The target is the DUF1653 domain-containing protein from Candidatus Kaiserbacteria, and the binder is an 87-residue minibinder.

Target sequence: MIETLRENPKEVFKKGDLVKFKEGIDLTAFGSEFQAATAYRVLHFEHHDDEGGDAVWIGPNDMSPQDVEDFQPELAVELRQEKYKRVFPVATAHLRKVLN

Starting binder sequence: SEKLLEELLKIAQELILEFKDKNDPQEFAKEARERLKKVLPSQLMINIIEQQTFEFLEKFRASKGGISIDEIMEEAREQFEKALALQ

Backbone model:
């Protein structure tokens, strides 16, 4: 494993990827019960040209493939659909991809 | 900073009180984002704070007077501090 400086090249995240939080992240900061050892599913990637950087919407890894495919942020935010209640946006800087 | 946190808490309290008797998630999201984008520099933080504020609104409504607005805002302060610290 090659460890680079804090400013590693950005990982590319896409719908369907499996991710975990990097070590040392305070998970209570996300207002949800996230766990460091748990893998989460990427439902949507957002590129942002602001200081917050790129983000992904993540949810439980046992969500149906159709629900993952159908997700757009509006369904969790504006429409507040129950099946997306545990889907939240997280900066890609806090995440790492894992193998499916 | 402390000034940003106090501005966020003021916005959140206003939204919660304005929407406590009004179940309109789309209008809430619209109003919250309009106000938050004036003080937050990133779309991610706008999304996070809007979502947390809506959860506090839901908690306040579900309590049916059992949790005071002051108690809700004490919880929101702690949560917003954590969210801001990760930026």
């Amino acid at each position: 494993m090659i460890e680079t400086l804090r400013e590693n090249p950005k990982e590319v995240f896409k719908k369907g990827d499996l991710v975990k939080f990097k070590e040392g992240i305070d998970l209570t900061a996300f207002g949800s019960e996230f766990q460091a050892a748990t893998a989460y599913r990427v439902l949507h990637f957002e590129h942002h040209d602001d200081e917050g950087g790129d983000a992904v919407w993540i949810g439980p890894n046992d969500m149906s493939p159709q629900d993952v495919e159908d997700f757009q942020p509006e369904l969790a935010v504006e429409l507040r659909q129950e099946k997306y209640k545990r889907v939240f946006p997280v900066a890609t800087a806090h995440l790492r991809k894992v193998l499916n | 900073s402390e000034k940003l946190l106090e501005e966020l808490l003021k916005i959140a309290q206003e939204l919660i009180l304005e929407f406590k008797d009004k179940n309109d998630p789309q209008e809430f999201a619209k109003e919250a984002r309009e106000r938050l984008k004036k003080v937050l520099p990133s779309q991610l933080m706008i999304n996070i704070i809007e979502q947390q504020t809506f959860e506090f609104l839901e908690k306040f409504r579900a309590s049916k007077g059992g949790i005071s607005i002051d108690e809700i805002m004490e919880e929101a302060r702690e949560q917003f501090e954590k969210a801001l610290a990760l930026q």

All structures and binding outcomes described here were computed by a structure prediction model; none were measured.

## Ile48 to Gln

The first mutant replaced Ile48, in the binder's helix 3, with Gln. It ranked about level with the starting design, which stayed the current lead. Ile48 had made only slight contact with the target's Pro89. Gln48 formed a side-chain hydrogen bond to the backbone of Pro89, while Gln26, elsewhere on the binder, lost its packing on the target's Glu78. The new bond may have been offset by that loss.

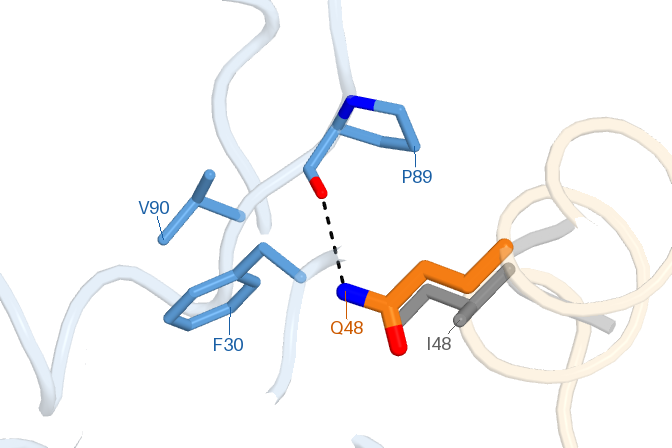
Ile48 to Gln, with the old side chain in gray, the new one in orange and the target's Phe30, Pro89 and Val90 in blue. Only one of the repeated predictions is pictured each time, with dashes for its possible hydrogen bonds; a bond that most other predictions lack is treated as absent in the text.

## Gln26 to Lys

This replacement put Lys in place of Gln26 on helix 2. The mutant was superior by the score and became the current lead. Gln26 had packed against the target's Glu78 and Leu79; Lys26 kept only the Glu78 contact. A likely reason for the gain is charge, since a positive Lys suits a negative Glu better than a neutral Gln does.

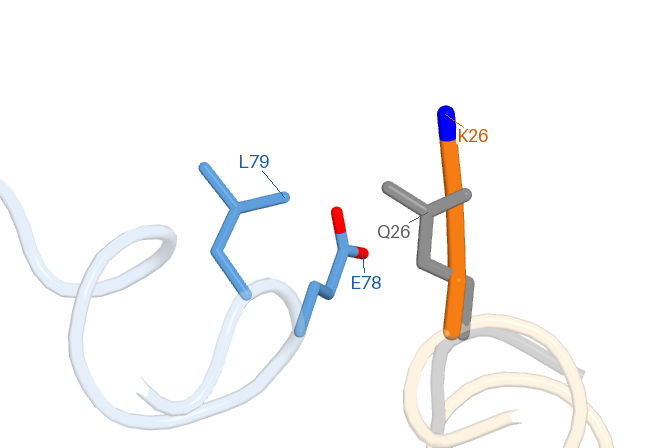
Gln26 to Lys, shown with the target's Glu78 and Leu79.

## Phe54 to Gln

Phe54, on helix 3, was changed to Gln. The predicted loss was large, and the lead was unchanged. Phe54 had packed on the target's Arg80, whereas the Gln54 mutant could not be placed against the target with confidence, so its contacts cannot be read. The loss of a large aromatic side chain beside Arg80 is the probable cause.

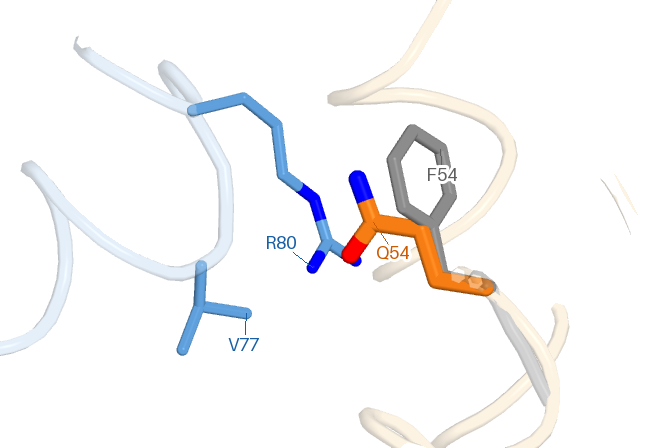
Phe54 to Gln, laid onto the earlier design's pose, near the target's Val77 and Arg80.

## Gln51 to Phe

Here Gln51, on helix 3, became Phe. The mutant ranked worse and was set aside. Gln51 had used its side chain to hydrogen-bond to the backbone of the target's Val87. Phe51 gave that up for broad packing on Trp57, Ala76, Val77, Arg80, Val87 and Phe88. Nearby, the binder's Glu50 lost its salt bridge with Arg80, and Phe54 lost its packing there. The extra nonpolar contact apparently did not repay the lost polar ones.

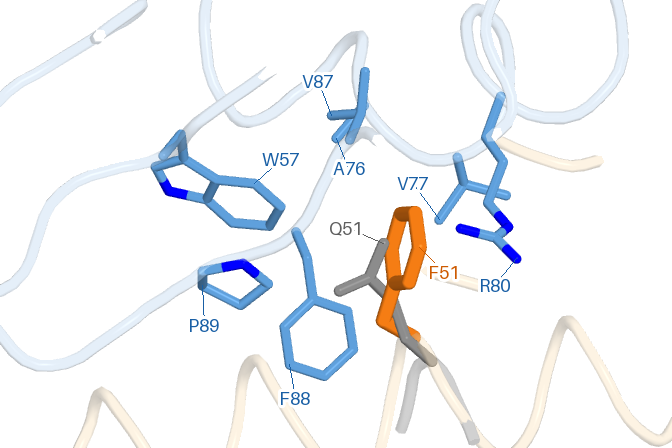
Gln51 to Phe, among the target's Trp57, Ala76, Val77, Arg80, Val87, Phe88 and Pro89.

## Leu44 to Met, Gln51 to Leu and Phe54 to Trp

Three helix 3 residues were replaced together. The combination is expected to reduce affinity, and the lead stood. Met44 kept Leu44's packing on the target's Ala55 and Ala91 but not on Pro89 or Val90. Leu51, like Phe51 before it, gained nonpolar contacts and lost the hydrogen bond to Val87. Trp54 packed on Val77 instead of Arg80, and Glu50's salt bridge with Arg80 disappeared again. Lost polar contacts may have contributed, but the three effects cannot be separated.

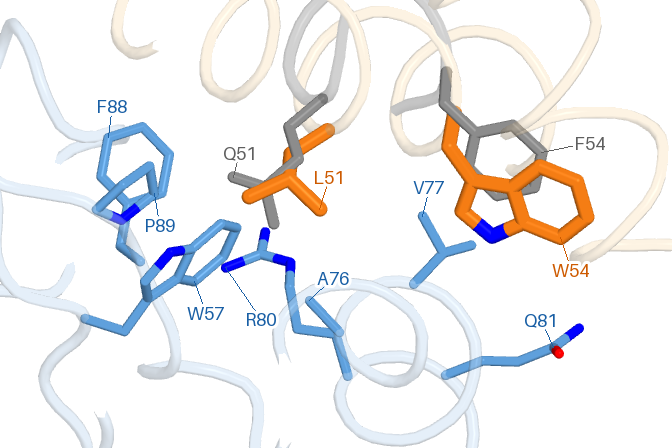
Gln51 to Leu and Phe54 to Trp, with the target's Trp57, Ala76, Val77, Arg80, Gln81, Phe88 and Pro89.

## Ile48 to Asp

Position 48 was tried again, this time with Asp replacing the lead's Ile. The mutant was far inferior by the score and was not kept. Ile48 had only grazed Pro89, and with Asp48 the model settled on no reliable binding arrangement. A negative charge beside this largely nonpolar part of the target is a plausible problem; neutral Gln had been tolerated at the same place.

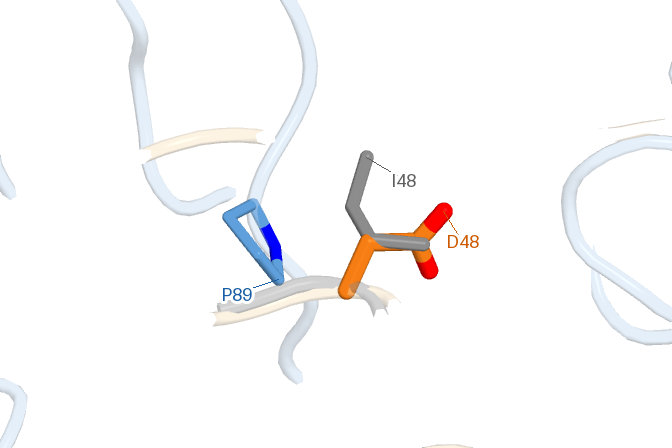
Ile48 to Asp, laid onto the earlier design's pose, near the target's Pro89.

## Ala29 to Glu

Ala29, on helix 2, was replaced with Glu. A large predicted loss followed, and the lead did not change. Ala29 had sat lightly against the target's Val77 and Glu78. The Glu29 mutant had no dependable pose, so there are no new contacts to interpret. Repulsion between Glu29 and the target's Glu78, both negative, is a reasonable suspicion.

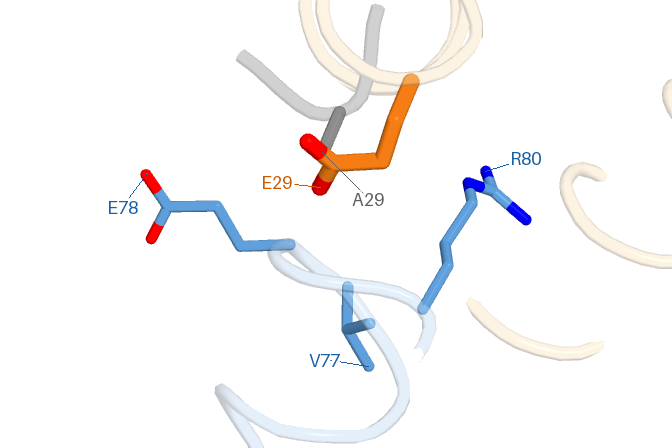
Ala29 to Glu, with the target's Val77, Glu78 and Arg80.

## Ala29 to Arg and Glu50 to Arg

This mutant placed Arg at position 29 on helix 2 and at position 50 on helix 3. It scored much the same as the lead, which was retained. Arg29 packed on the target's Glu74 and Val77, a setting where positive charge seems easier to accept than negative. Arg50 lost Glu50's salt bridge with Arg80 and made only slight contact with Val77. Gains at one position may have balanced losses at the other, but the pair was not tested apart.

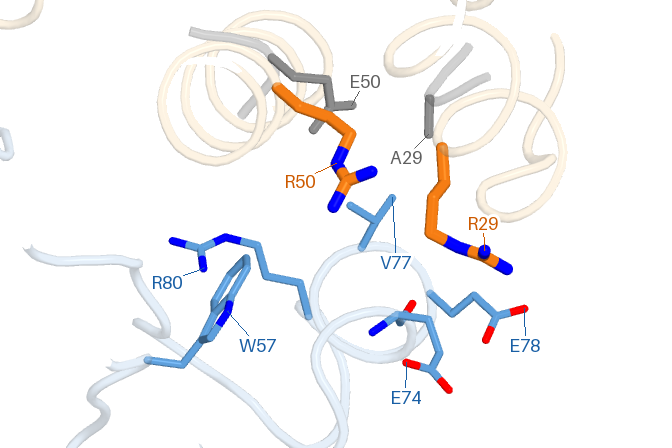
Ala29 to Arg and Glu50 to Arg, with the target's Trp57, Glu74, Val77, Glu78 and Arg80.

## Lys82 to Val

Lys82, on helix 4, was changed to Val. The mutant ranked far worse, so Lys82 stayed. Val82 still packed on the target's Thr28 and Ala29, and touched Asp26 as well, but the neighboring Gln79 lost its side-chain hydrogen bonds to the backbone of Thr28 and Ala29. Val also lacks the polar, charged end that Lys can offer near Asp26, which may explain part of the drop.

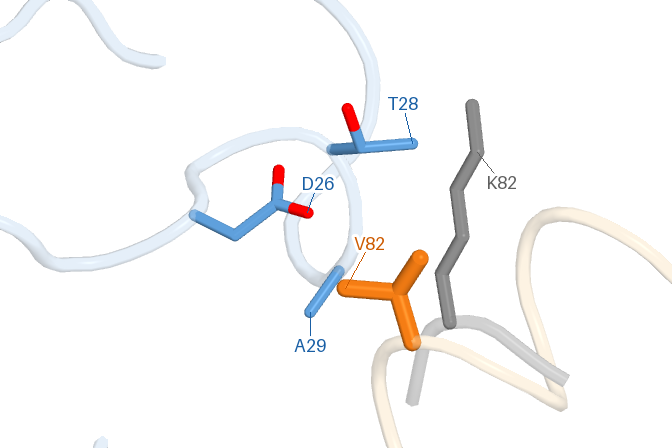
Lys82 to Val, beside the target's Asp26, Thr28 and Ala29.

## Leu44 to Phe

Leu44, on helix 3, became Phe. This is expected to reduce affinity sharply, and the lead was kept. Leu44 had packed on the target's Ala55, Pro89, Val90 and Ala91. Phe44 held on to Val90 and Ala91 and reached Phe30, but lost Ala55 and Pro89. The larger ring probably fits this nonpolar patch less well than Leu.

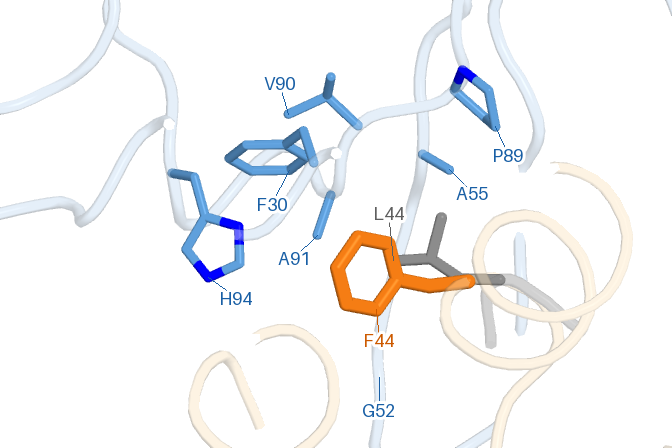
Leu44 to Phe, with the target's Phe30, Gly52, Ala55, Pro89, Val90, Ala91 and His94.

## Glu55 to Asn

Glu55, toward the end of helix 3, was replaced with Asn. The mutant ranked better and became the current lead. Glu55 had only brushed the target's Phe88, while Asn55 hydrogen-bonded to Arg80. Other contacts with Arg80 were lost, from the binder's Pro25, Glu50 and Phe54, and Pro25 moved to Val77 and Glu78. The new hydrogen bond may help, but with so much rearranged around Arg80 the contacts do not fully account for the gain.

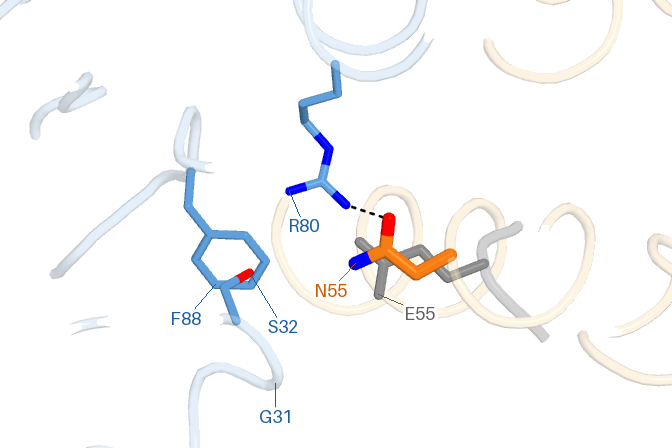
Glu55 to Asn, near the target's Gly31, Ser32, Arg80 and Phe88.

## Gln52 to Arg and Ala83 to Phe

Gln52 on helix 3 became Arg, and Ala83 on helix 4 became Phe. Together they brought a large predicted loss, leaving the lead in place. Gln52 had hydrogen-bonded through its side chain to the backbone of the target's Ala29 and packed on Phe88. Arg52 bonded to the backbone of Phe30 instead and packed on that residue, leaving Phe88. Phe83 touched Ala29 no more than Ala83 had, so its added bulk brought no visible return. Which replacement did the harm is unknown.

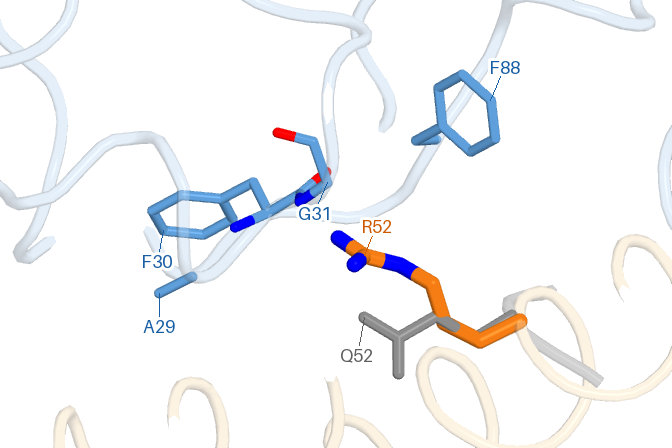
Gln52 to Arg, with the target's Ala29, Phe30, Gly31 and Phe88.

## Gln43 to Thr and Ile48 to Gln

This mutant replaced two helix 3 residues, Gln43 with Thr and Ile48 with Gln. It was superior by the score and became the current lead. Thr43 kept the packing on the target's His48 and the backbone hydrogen bond to Asp50, and added another hydrogen bond to Asp50. Gln48 stayed packed on Phe88 and bonded through its side chain to the backbone of Pro89. Added polar contacts are a fair explanation. Gln48 alone had made no real difference in an earlier lead, but Thr43 was never tested by itself.

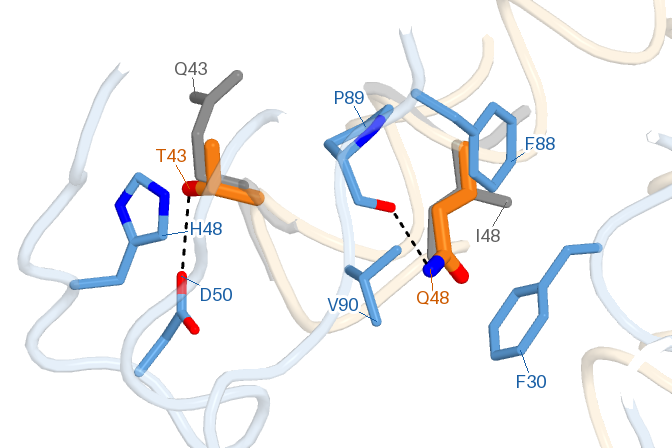
Gln43 to Thr and Ile48 to Gln, with the target's Phe30, His48, Asp50, Phe88, Pro89 and Val90.

## Glu50 to Ile

Glu50, on helix 3, was changed to Ile. The score barely distinguished the mutant from the lead, which stayed as it was. Glu50's salt bridge with the target's Arg80 was lost, and Ile50 only skimmed Val77. Gln51 also lost its hydrogen bond to the backbone of Val87, while Asn47 gained packing on Pro89. The salt bridge seems to contribute little overall, perhaps because other contacts compensate.

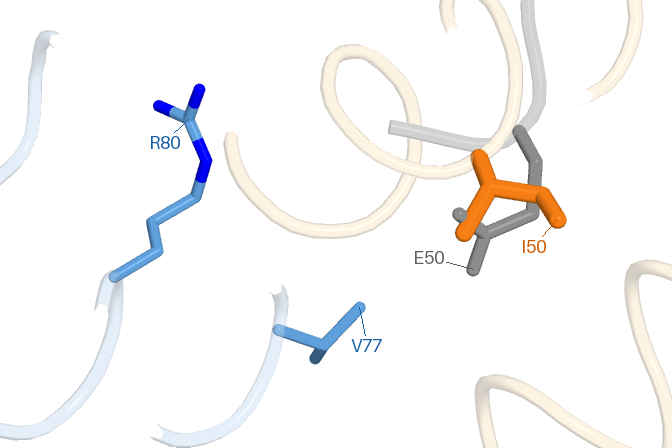
Glu50 to Ile, near the target's Val77 and Arg80.

## Asn23 to Asp, Pro41 to Lys and Gln79 to Val

Two loop residues, Asn23 and Pro41, and Gln79 on helix 4 were replaced at once. The mutant is expected to enhance affinity and became the current lead. Asp23, like Asn23, had no steady target contact. Lys41 lay loosely by the target's Asp50 and Glu51, where its positive charge may be welcome. Val79 gave up Gln79's side-chain hydrogen bonds to the backbone of Thr28, Ala29 and Gly31, though Lys82 gained packing on Asp26. The contacts do not clearly explain the gain, and no single replacement can be credited.

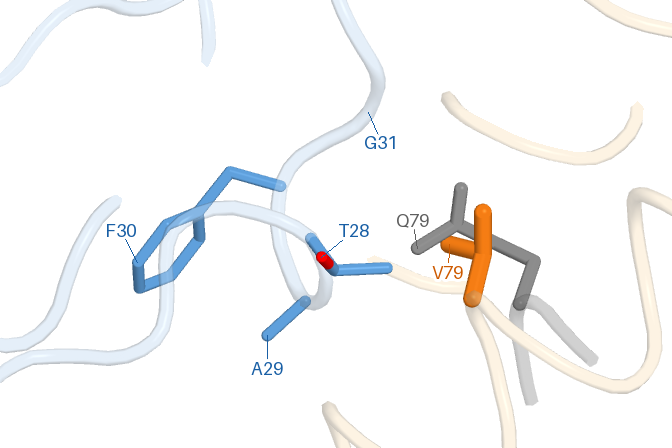
Gln79 to Val, with the target's Thr28, Ala29, Phe30 and Gly31.

## Gln48 to Asp and Glu78 to Thr

Gln48 on helix 3 became Asp, and Glu78 on helix 4 became Thr. The pair ranked far worse, and the lead was unchanged. Asp48 lost both the packing on the target's Phe88 and the hydrogen bond to the backbone of Pro89. Thr78 lost Glu78's packing on Thr28. Asp had also failed by the score when it was the only change at position 48, so its charge is again a suspect, though Thr78 may share the blame.

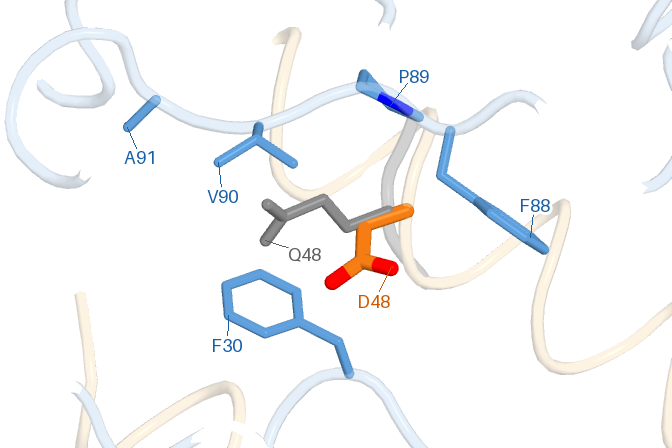
Gln48 to Asp, with the target's Phe30, Phe88, Pro89, Val90 and Ala91.

## Lys82 to His

Lys82, on helix 4, was replaced with His. The mutant ranked about even with the lead, and Lys82 was kept. Lys82 had packed on the target's Asp26, Thr28 and Ala29 and formed a salt bridge with Asp26. His82 kept the packing and hydrogen-bonded to Asp26. Holding a polar contact with Asp26 may be why His was tolerated where Val was not.

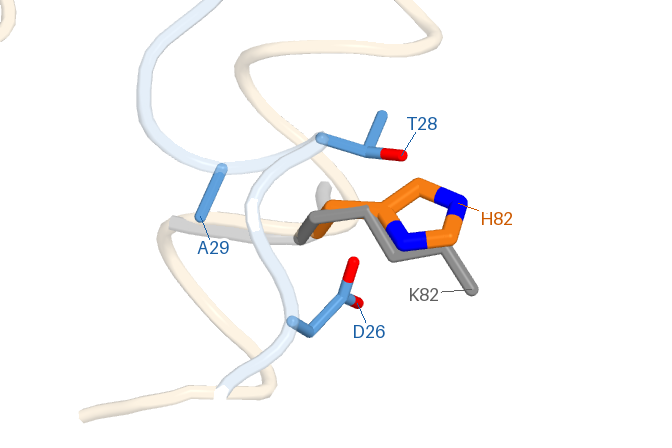
Lys82 to His, beside the target's Asp26, Thr28 and Ala29.

## The best design

The best design was the lead that came out of the Asn23, Pro41 and Gln79 mutant. It also carries Lys26, Thr43, Gln48 and Asn55, and it ranked far better than the starting design.

Final binder sequence: SEKLLEELLKIAQELILEFKDKDDPKEFAKEARERLKKVLKSTLMINQIEQQTFNFLEKFRASKGGISIDEIMEEAREVFEKALALQ

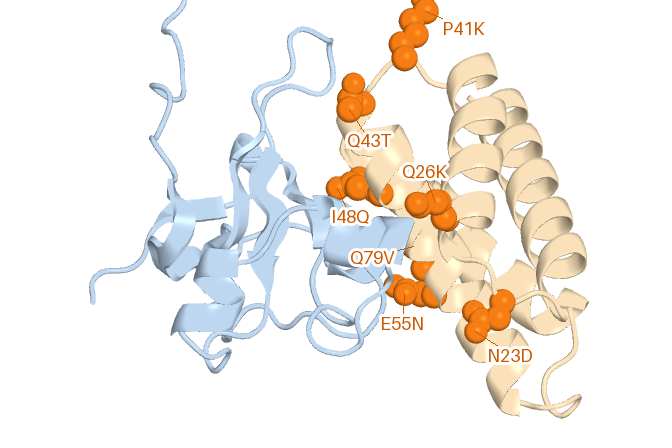
The whole final complex, with the target in pale blue, the binder in pale orange and the side chains that differ from the start as orange spheres.

## What this target wants from a binder

The predictions favor a nonpolar center on helix 3 with polar contacts around it. Leu44 suits the target's patch of Ala55, Pro89, Val90 and Ala91; Phe was much worse there, and Met was part of a losing combination. Phe54 should stay aromatic: Gln was far worse, and Trp was tested only in that same combination.

Position 51 favors Gln, which can hydrogen-bond to the target's backbone. Phe ranked worse despite wider packing, as did the combination containing Leu. Position 48 accepts Ile or Gln, but Asp is best avoided. Thr43, facing Asp50, and Asn55, near Arg80, both belong to improved leads, though Thr43 arrived alongside Gln48.

On helix 2, Lys26 suits Glu78. Position 29 should not be Glu; Arg was tolerated there, together with a second change. On helix 4, position 82 needs a polar side chain that can engage Asp26, either Lys or His, and not Val.

The salt bridge from Glu50 to Arg80 looks dispensable. Arg52 with Phe83 is a pairing to avoid, although the culprit is unresolved. The value of Asp23, Lys41 and Val79 is predicted only for the three together.